Designing a nanobody against a Clostridium CXXX repeat peptide modification system protein

The residue to notice first on this target is an arginine on one of the helices at the binding site, with a long aliphatic stem to lean against and a charged tip that donates hydrogen bonds. The binder is a 120-residue nanobody. Every structure and binding outcome here is a computational prediction, and none comes from an assay.

Target sequence: MSIETKILESERDEVQMLFERLASLNALAATLSDARLEIDEQNWFYNKLINDLTETRKKFGIWWDRSCEKYKLNLEDRHKYAVDFENKTIVIDNE

Starting nanobody: EVQLVESGGGLVQAGGSLRLSCAASGFTVSTNNMYWYRQAPGKEREWVAAILRIGVKAYADSVKGRFTISRDNSKNTVYLQMNSLKPEDTAVYYCNVFRENKYGNYPDYWGQGTQVTVSS

A model of the two together, with the target as the first chain:
Amino acid sequence: MSIETKILESERDEVQMLFERLASLNALAATLSDARLEIDEQNWFYNKLINDLTETRKKFGIWWDRSCEKYKLNLEDRHKYAVDFENKTIVIDNE
Amino acid sequence: EVQLVESGGGLVQAGGSLRLSCAASGFTVSTNNMYWYRQAPGKEREWVAAILRIGVKAYADSVKGRFTISRDNSKNTVYLQMNSLKPEDTAVYYCNVFRENKYGNYPDYWGQGTQVTVSS
Repeated sequence: MSIETKILESERDEVQMLFERLASLNALAATLSDARLEIDEQNWFYNKLINDLTETRKKFGIWWDRSCEKYKLNLEDRHKYAVDFENKTIVIDNE
Repeated sequence: EVQLVESGGGLVQAGGSLRLSCAASGFTVSTNNMYWYRQAPGKEREWVAAILRIGVKAYADSVKGRFTISRDNSKNTVYLQMNSLKPEDTAVYYCNVFRENKYGNYPDYWGQGTQVTVSS
């Protein structure tokens, strides 16, 4: 770990909620295959799901953009950053 | 490394058609949910179409019946067939994959996009 950056508890709470919502929505989108739903009902469901996912992804991206600026982290490396929720730190794995 | 390269955009008259391509590398398109988004000047990026790993296709209401998403797994490529184009479809179109990476994050993997301009 070449970078470990302490963040505020409120920042950790926000990103943890966003992360857990992303994981749940992605798992739902990846695993549903029930063809017994009518086509209109299936389209409505996936439209709602993907729109919710899109909104959550936008908020997650804004959190990372804001945090990279605040803590002077390289935005081009943000795909390598993670939040250690227990220790309230941003970490980078260069391995 | 995940890479997405969009192509096939251009200038087209209203009512015309374009086919966008998204060549993917660093992951397998058939085992991931794949998305098309677009961003018009002065507007937020919006979802257009999705093809889920399970094969389900979904579309935003504004493009339903006019756009068709598909994939060719042998070429690791996703397509967006756009018919009956309207000036309102003018935007930069982005291909996207949504997946957790090995670091436990959901990175924003976007291509540079391909410009679609629909003249009236």

Numbering runs sequentially along each chain rather than following an antibody scheme. That arginine is target Arg57, and it initially meets binder Tyr37, Asn96 and Phe98. The nanobody's framework and CDR2 lie along the target's helical stretch from Tyr46 to Lys58, while CDR3 reaches the Phe19 helix and the region from Arg78 to Asp93. Each step mutates the best design so far and is compared with it.

The first step, Y106F with P107V in CDR3, makes predicted binding stronger. Binder Phe106 keeps the tyrosine's contacts with target Phe19, Leu22 and Ala23, and adds Asn26 and a backbone hydrogen bond to Arg78. Val107 touches target His79, as the proline did, and binder Asp108 gains a salt bridge to Arg57. Replacing proline may let the loop settle differently, though this step cannot separate the two mutations. Both are carried forward.

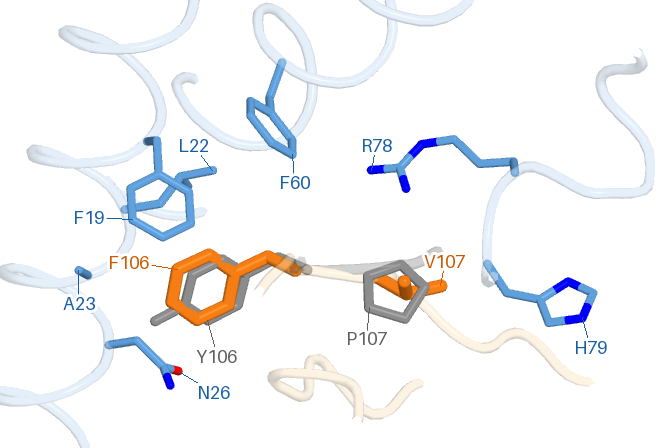
Y106F and P107V near target Phe19, Leu22, Ala23 and His79, with old side chains in gray, new ones in orange and target residues in blue. Each close-up shows one of several predicted models, with close polar atoms joined by dashes; some don't hold up in repeat predictions, and the text doesn't count them.

Predicted affinity following I54F in CDR2 and N96Y in CDR3 turns out lower. Binder position 54 moves from target Leu32 to Ala30, Ser33 and Asp34. Tyr96 rests against Arg57 without the asparagine's hydrogen bond, and binder Tyr37 and Phe98 lose their hold on that arginine too. New hydrogen bonds to target Asn26 apparently do not compensate, and the pair is dropped.

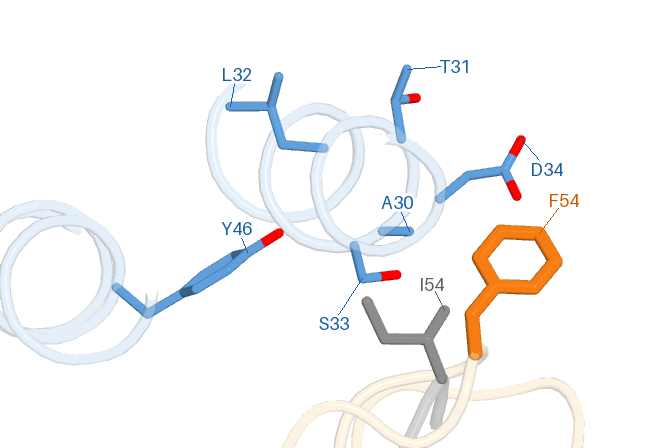
I54F beside target Ala30, Leu32, Ser33 and Asp34.

For L52I and I54V in CDR2 together with N96V, the prediction is a large setback. The model cannot place this variant reliably, so there are no new contacts to read. The original binder residues touched target Tyr46 and Leu32 and hydrogen-bonded to Arg57, respectively. Valine's side chain cannot make that bond, but any of the three mutations could be responsible, and none is kept.

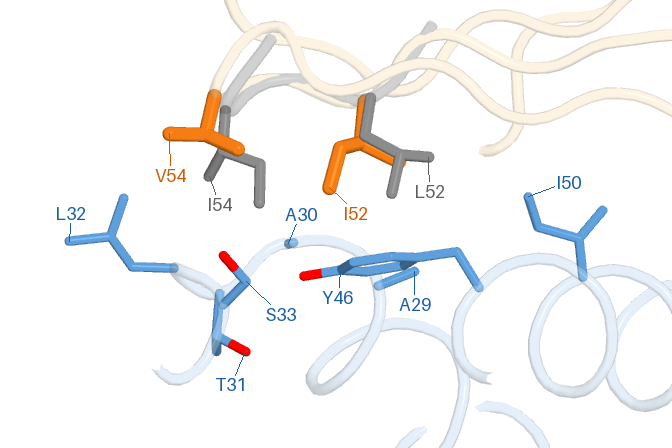
L52I and I54V, laid onto the earlier design's pose, near target Leu32, Tyr46 and Ile50.

With F98S applied in CDR3, binding is predicted to be greatly reduced, and again the docking is too uncertain to interpret. Binder Phe98 lay against target Leu22, Asn26 and Arg57. Serine may simply be too short to fill that space or reach the arginine, which need not mean that a ring is required. Phe98 stays.

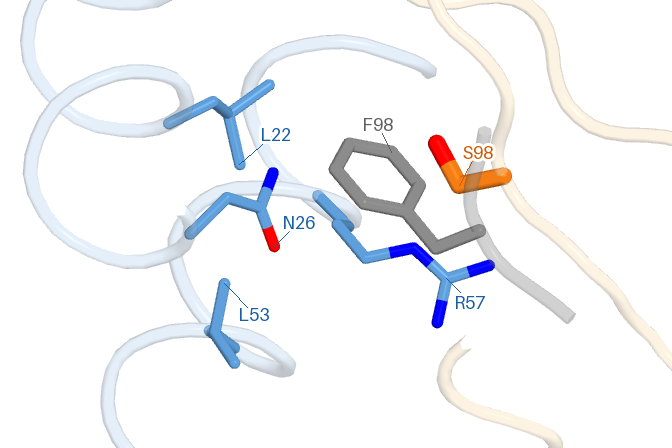
F98S among target Leu22, Asn26, Leu53 and Arg57.

Modelled binding with N105I, also in CDR3, worsens sharply. Binder Asn105 hydrogen-bonded to the backbone of target Tyr81 and touched Ala82. Isoleucine touches Lys80 and Ala82 but loses the bond, while binder Phe106 slips off Leu22. The likely lesson is that an exposed strand backbone needs a polar partner, which a hydrocarbon side chain cannot supply. The mutation is discarded.

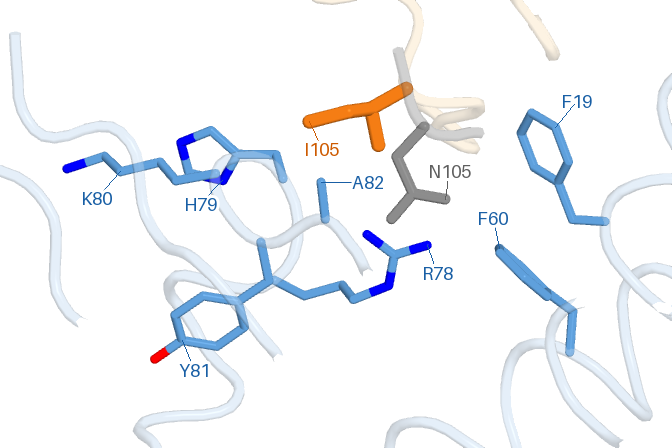
N105I next to target Lys80, Tyr81 and Ala82.

According to the prediction, Y103Q, N105L and F106I make the binder far worse at holding the target. No trustworthy arrangement emerges. Together they replace the binder's ring against target Lys80 and Asp93, its hydrogen-bond partner for Tyr81, and its ring against the Phe19 helix. Losing Asn105 is a plausible cause given the previous step, but the blame cannot be divided. All three are set aside.

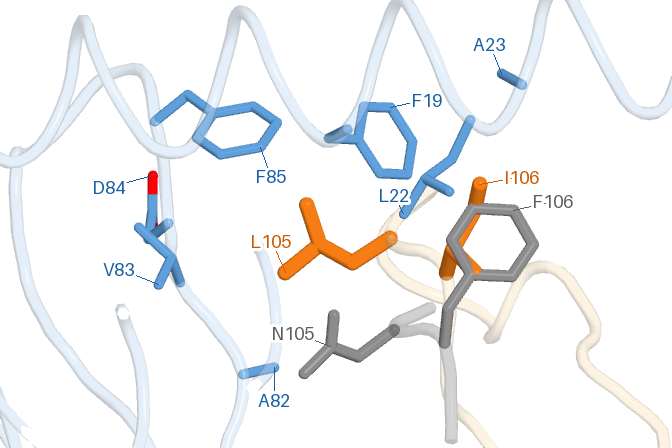
N105L and F106I with target Phe19, Leu22, Ala23 and Ala82.

Y103L on its own makes predicted binding much stronger. Binder Tyr103 lay against target Lys80 and Asp93, whereas leucine keeps Asp93 and settles against Ala82, Val91 and Ile92. Those strand residues form a nonpolar patch, which a flexible, branched aliphatic side chain seems to fit better than a broad phenol ring. Leu103 joins the best design so far.

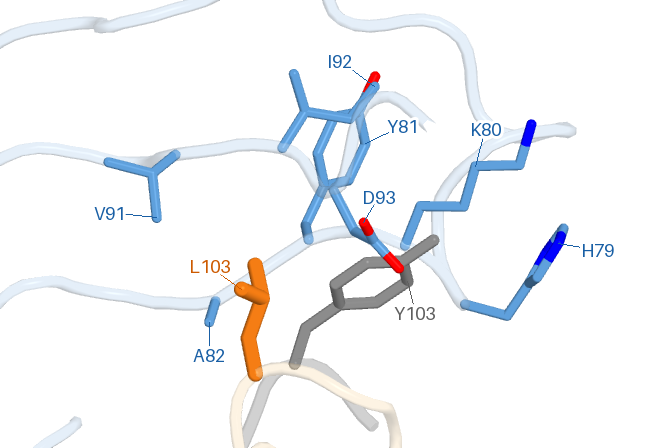
Y103L near target Lys80, Ala82, Val91, Ile92 and Asp93.

Computed affinity following Y59I in CDR2, with F98Y and L103V in CDR3, turns out far lower. Binder Ile59 preserves the backbone hydrogen bond to target Asn47, and Tyr98 keeps Leu22 and Arg57 while adding Asn26. The conspicuous loss is at Val103, which touches Ala82 and Asp93 but no longer reaches Val91 or Ile92. That makes the shorter side chain the main suspect, although it is not tested alone. The set is dropped.

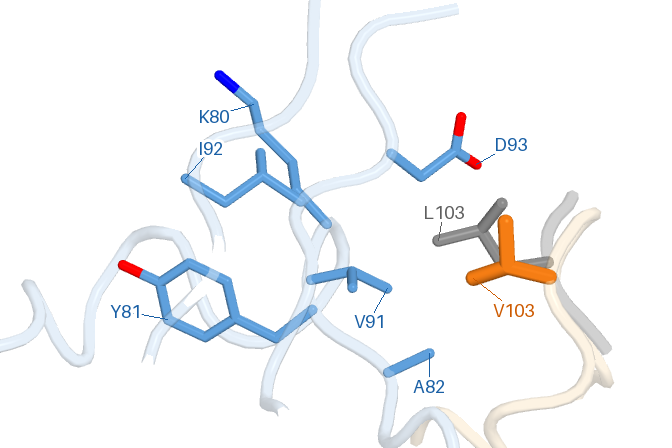
L103V facing target Ala82, Val91, Ile92 and Asp93.

For A58V in CDR2 with F98N and K102R in CDR3, the computed verdict is an improvement. Binder Ala58 only grazed target Ile50, while valine fills out against Tyr46, Asn47 and Ile50. Arg102 adds a salt bridge to target Asp93, which the lysine merely touched, and also reaches Glu95. Asn98 gives up Leu22 but stays on Arg57, and binder Tyr37 loses its hydrogen bonds to Thr54 and Arg57. Better nonpolar filling and charge pairing plausibly outweigh those losses, though no single mutation can claim the credit. All three are carried forward.

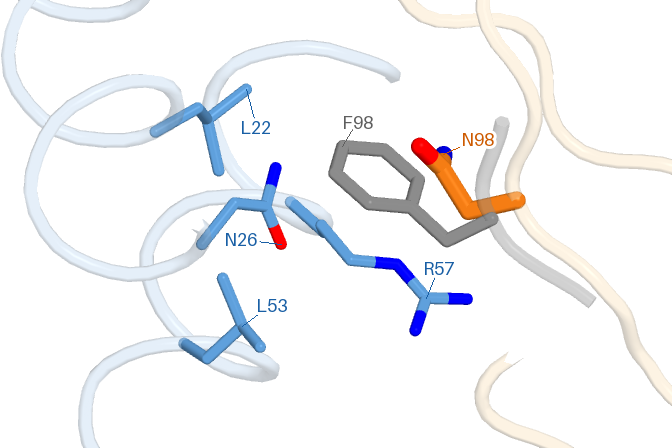
F98N with target Leu22, Asn26, Leu53 and Arg57.

With L103I and F106Y applied, binding is expected to be reduced. Binder Tyr106 touches the same target residues as the phenylalanine: Phe19, Leu22 and Ala23. Ile103 retains target Met1, Ala82 and Asp93 but loses Val91 and Ile92, as valine did. Isoleucine matches leucine in size, so branching closer to the backbone may be what spoils the fit. Neither mutation is kept.

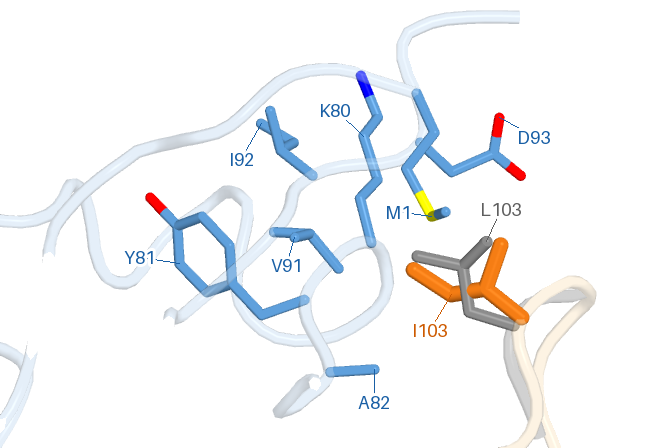
L103I among target Met1, Ala82, Val91, Ile92 and Asp93.

Predicted binding with L52Y in CDR2 worsens greatly. Binder Leu52 touched target Tyr46, and tyrosine extends this to Ala29 and Ile50. The neighbouring contacts rearrange, however: binder Trp47 leaves Asn51 and Thr54 for Asn47, and Tyr37 replaces Tyr35 at Thr54. The bulky ring may be shifting the nanobody along the helix, so touching more of the target does not guarantee a better fit. Leu52 stays.

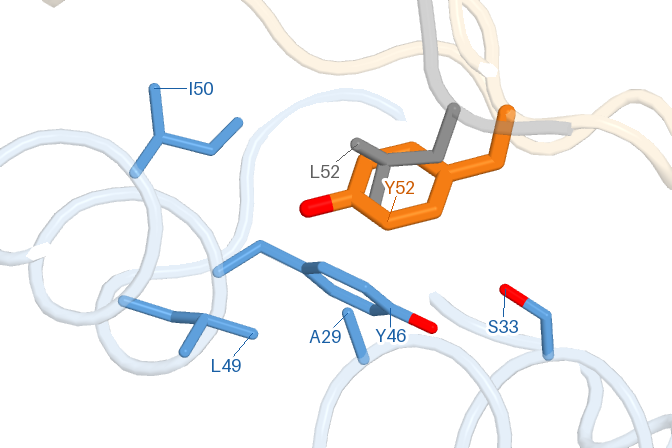
L52Y beside target Ala29, Tyr46 and Ile50.

According to the prediction, F106Y alone leaves the binder about equally good at holding the target. Either ring sits against target Phe19, Leu22 and Ala23, so the hydroxyl appears to matter little, and Phe106 is retained. This points to L103I as the cause of the earlier paired loss. It also hints that P107V drove the first step's gain, though the surrounding sequence has since changed.

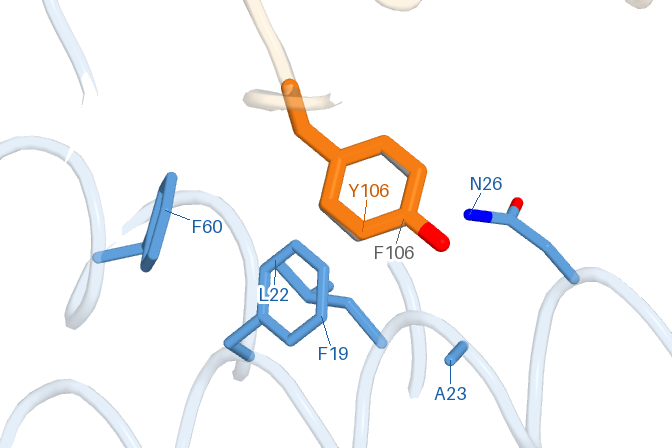
F106Y against target Phe19, Leu22 and Ala23.

A50F in CDR2 with R102H in CDR3 makes modelled binding much weaker. Binder Phe50 makes fuller contact with target Ile50 than alanine did, but binder Val58 loses that same residue, and Tyr35 and Trp47 come off Thr54. His102, shorter than arginine and mostly uncharged, only brushes target Asp93, giving up the salt bridge and Glu95. Crowding and the lost charge pair could both contribute, and the mutations are discarded.

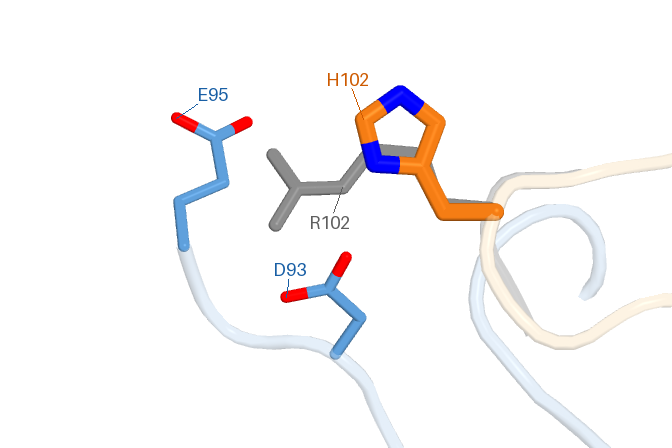
R102H near target Asp93 and Glu95.

Predicted affinity following V107L in CDR3 turns out far lower. Leucine keeps valine's contact with target His79 and adds Arg78, so the local contacts do not explain the drop. Farther away, binder Tyr35 and Trp47 rearrange as they did with L52Y, suggesting that the longer side chain nudges the whole nanobody. Val107 stays.

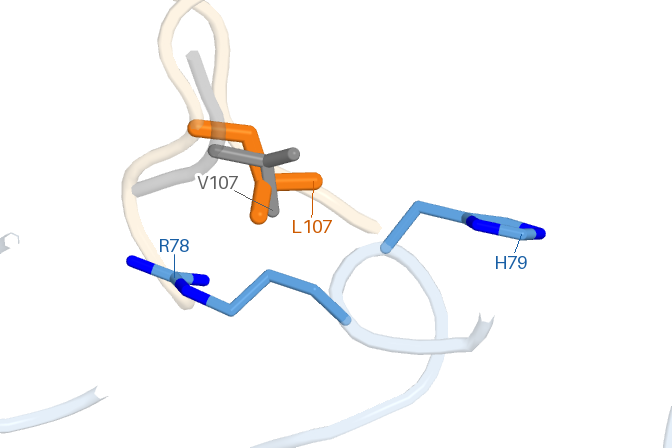
V107L next to target Arg78 and His79.

For Y59Q in CDR2, the prediction is an essentially neutral change. Binder position 59 hydrogen-bonds to target Asn47 through its backbone, and glutamine does this just as tyrosine and isoleucine did. That probably explains why the side chain matters so little. The best design so far keeps Tyr59.

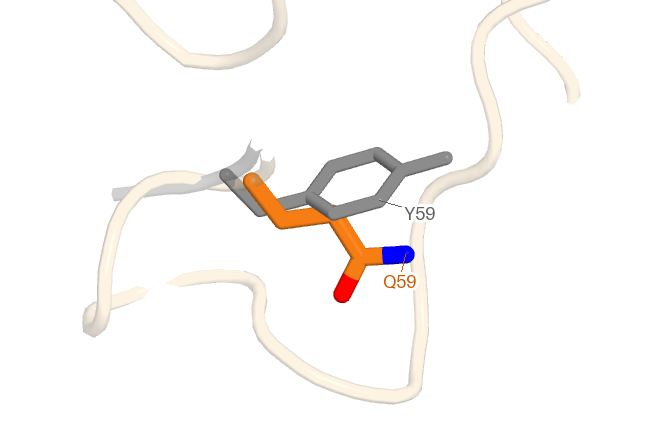
Y59Q, with no target residue close enough to be drawn.

With N101Y, N105L and D108A applied in CDR3, predicted binding is greatly reduced, and the model finds no dependable placement. Binder Asn101 hydrogen-bonded to the backbone of target His79 and Tyr81. Asn105 bonded to the Tyr81 backbone while nestling against Phe60, Trp64 and Ala82, and Asp108 paired with Arg57. Removing these polar anchors together probably unseats the loop, although their individual shares are unknown. None is kept.

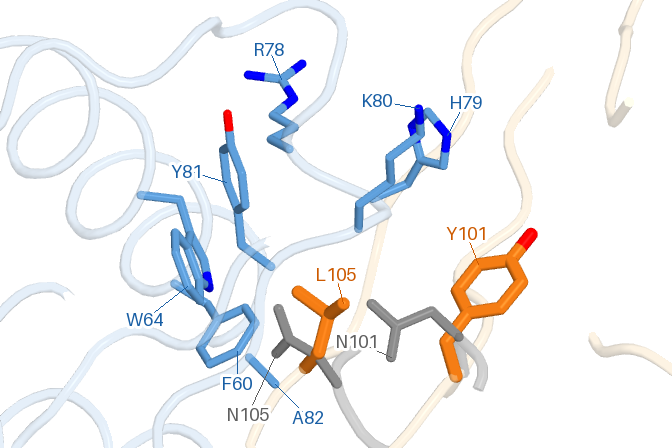
N101Y and N105L near target Phe60, Trp64, His79 and Tyr81.

The best design overall carries A58V, F98N, K102R, Y103L, Y106F and P107V. It is predicted to bind far better than the starting nanobody, with a confidently modelled interface.

Final sequence: EVQLVESGGGLVQAGGSLRLSCAASGFTVSTNNMYWYRQAPGKEREWVAAILRIGVKVYADSVKGRFTISRDNSKNTVYLQMNSLKPEDTAVYYCNVNRENRLGNFVDYWGQGTQVTVSS

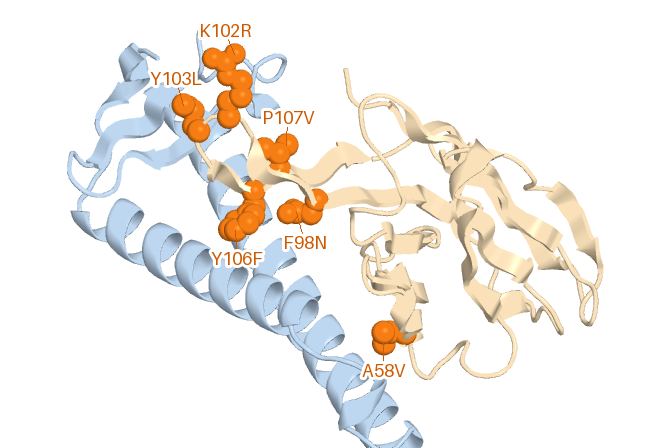
The final complex, with the target in pale blue, the binder in pale orange and side chains that differ from the start as orange spheres.

For this target, the predictions most clearly favor two neighbouring features in the binder's CDR3: leucine at 103 for the target's nonpolar Ala82, Val91 and Ile92 patch, and asparagine at 105 for its Tyr81 backbone. Binder position 106 takes either phenylalanine or tyrosine against the Phe19 helix, and 107 prefers valine to leucine beside His79. With less certainty, since these were only changed in groups, the predictions favor binder Asn101 for the target backbone, Arg102 for Asp93, and Asn96, Asn98 and Asp108 around Arg57.

Along the target's Tyr46 to Thr54 surface, they favor modest nonpolar side chains, Leu52 and probably Val58, alongside the binder's unchanged Tyr35 and Trp47, while position 59 looks tolerant. They argue against serine at binder position 98, valine or isoleucine at 103, a hydrophobic replacement for Asn105, and extra bulk at 52 or 107, even where it reaches more of the target.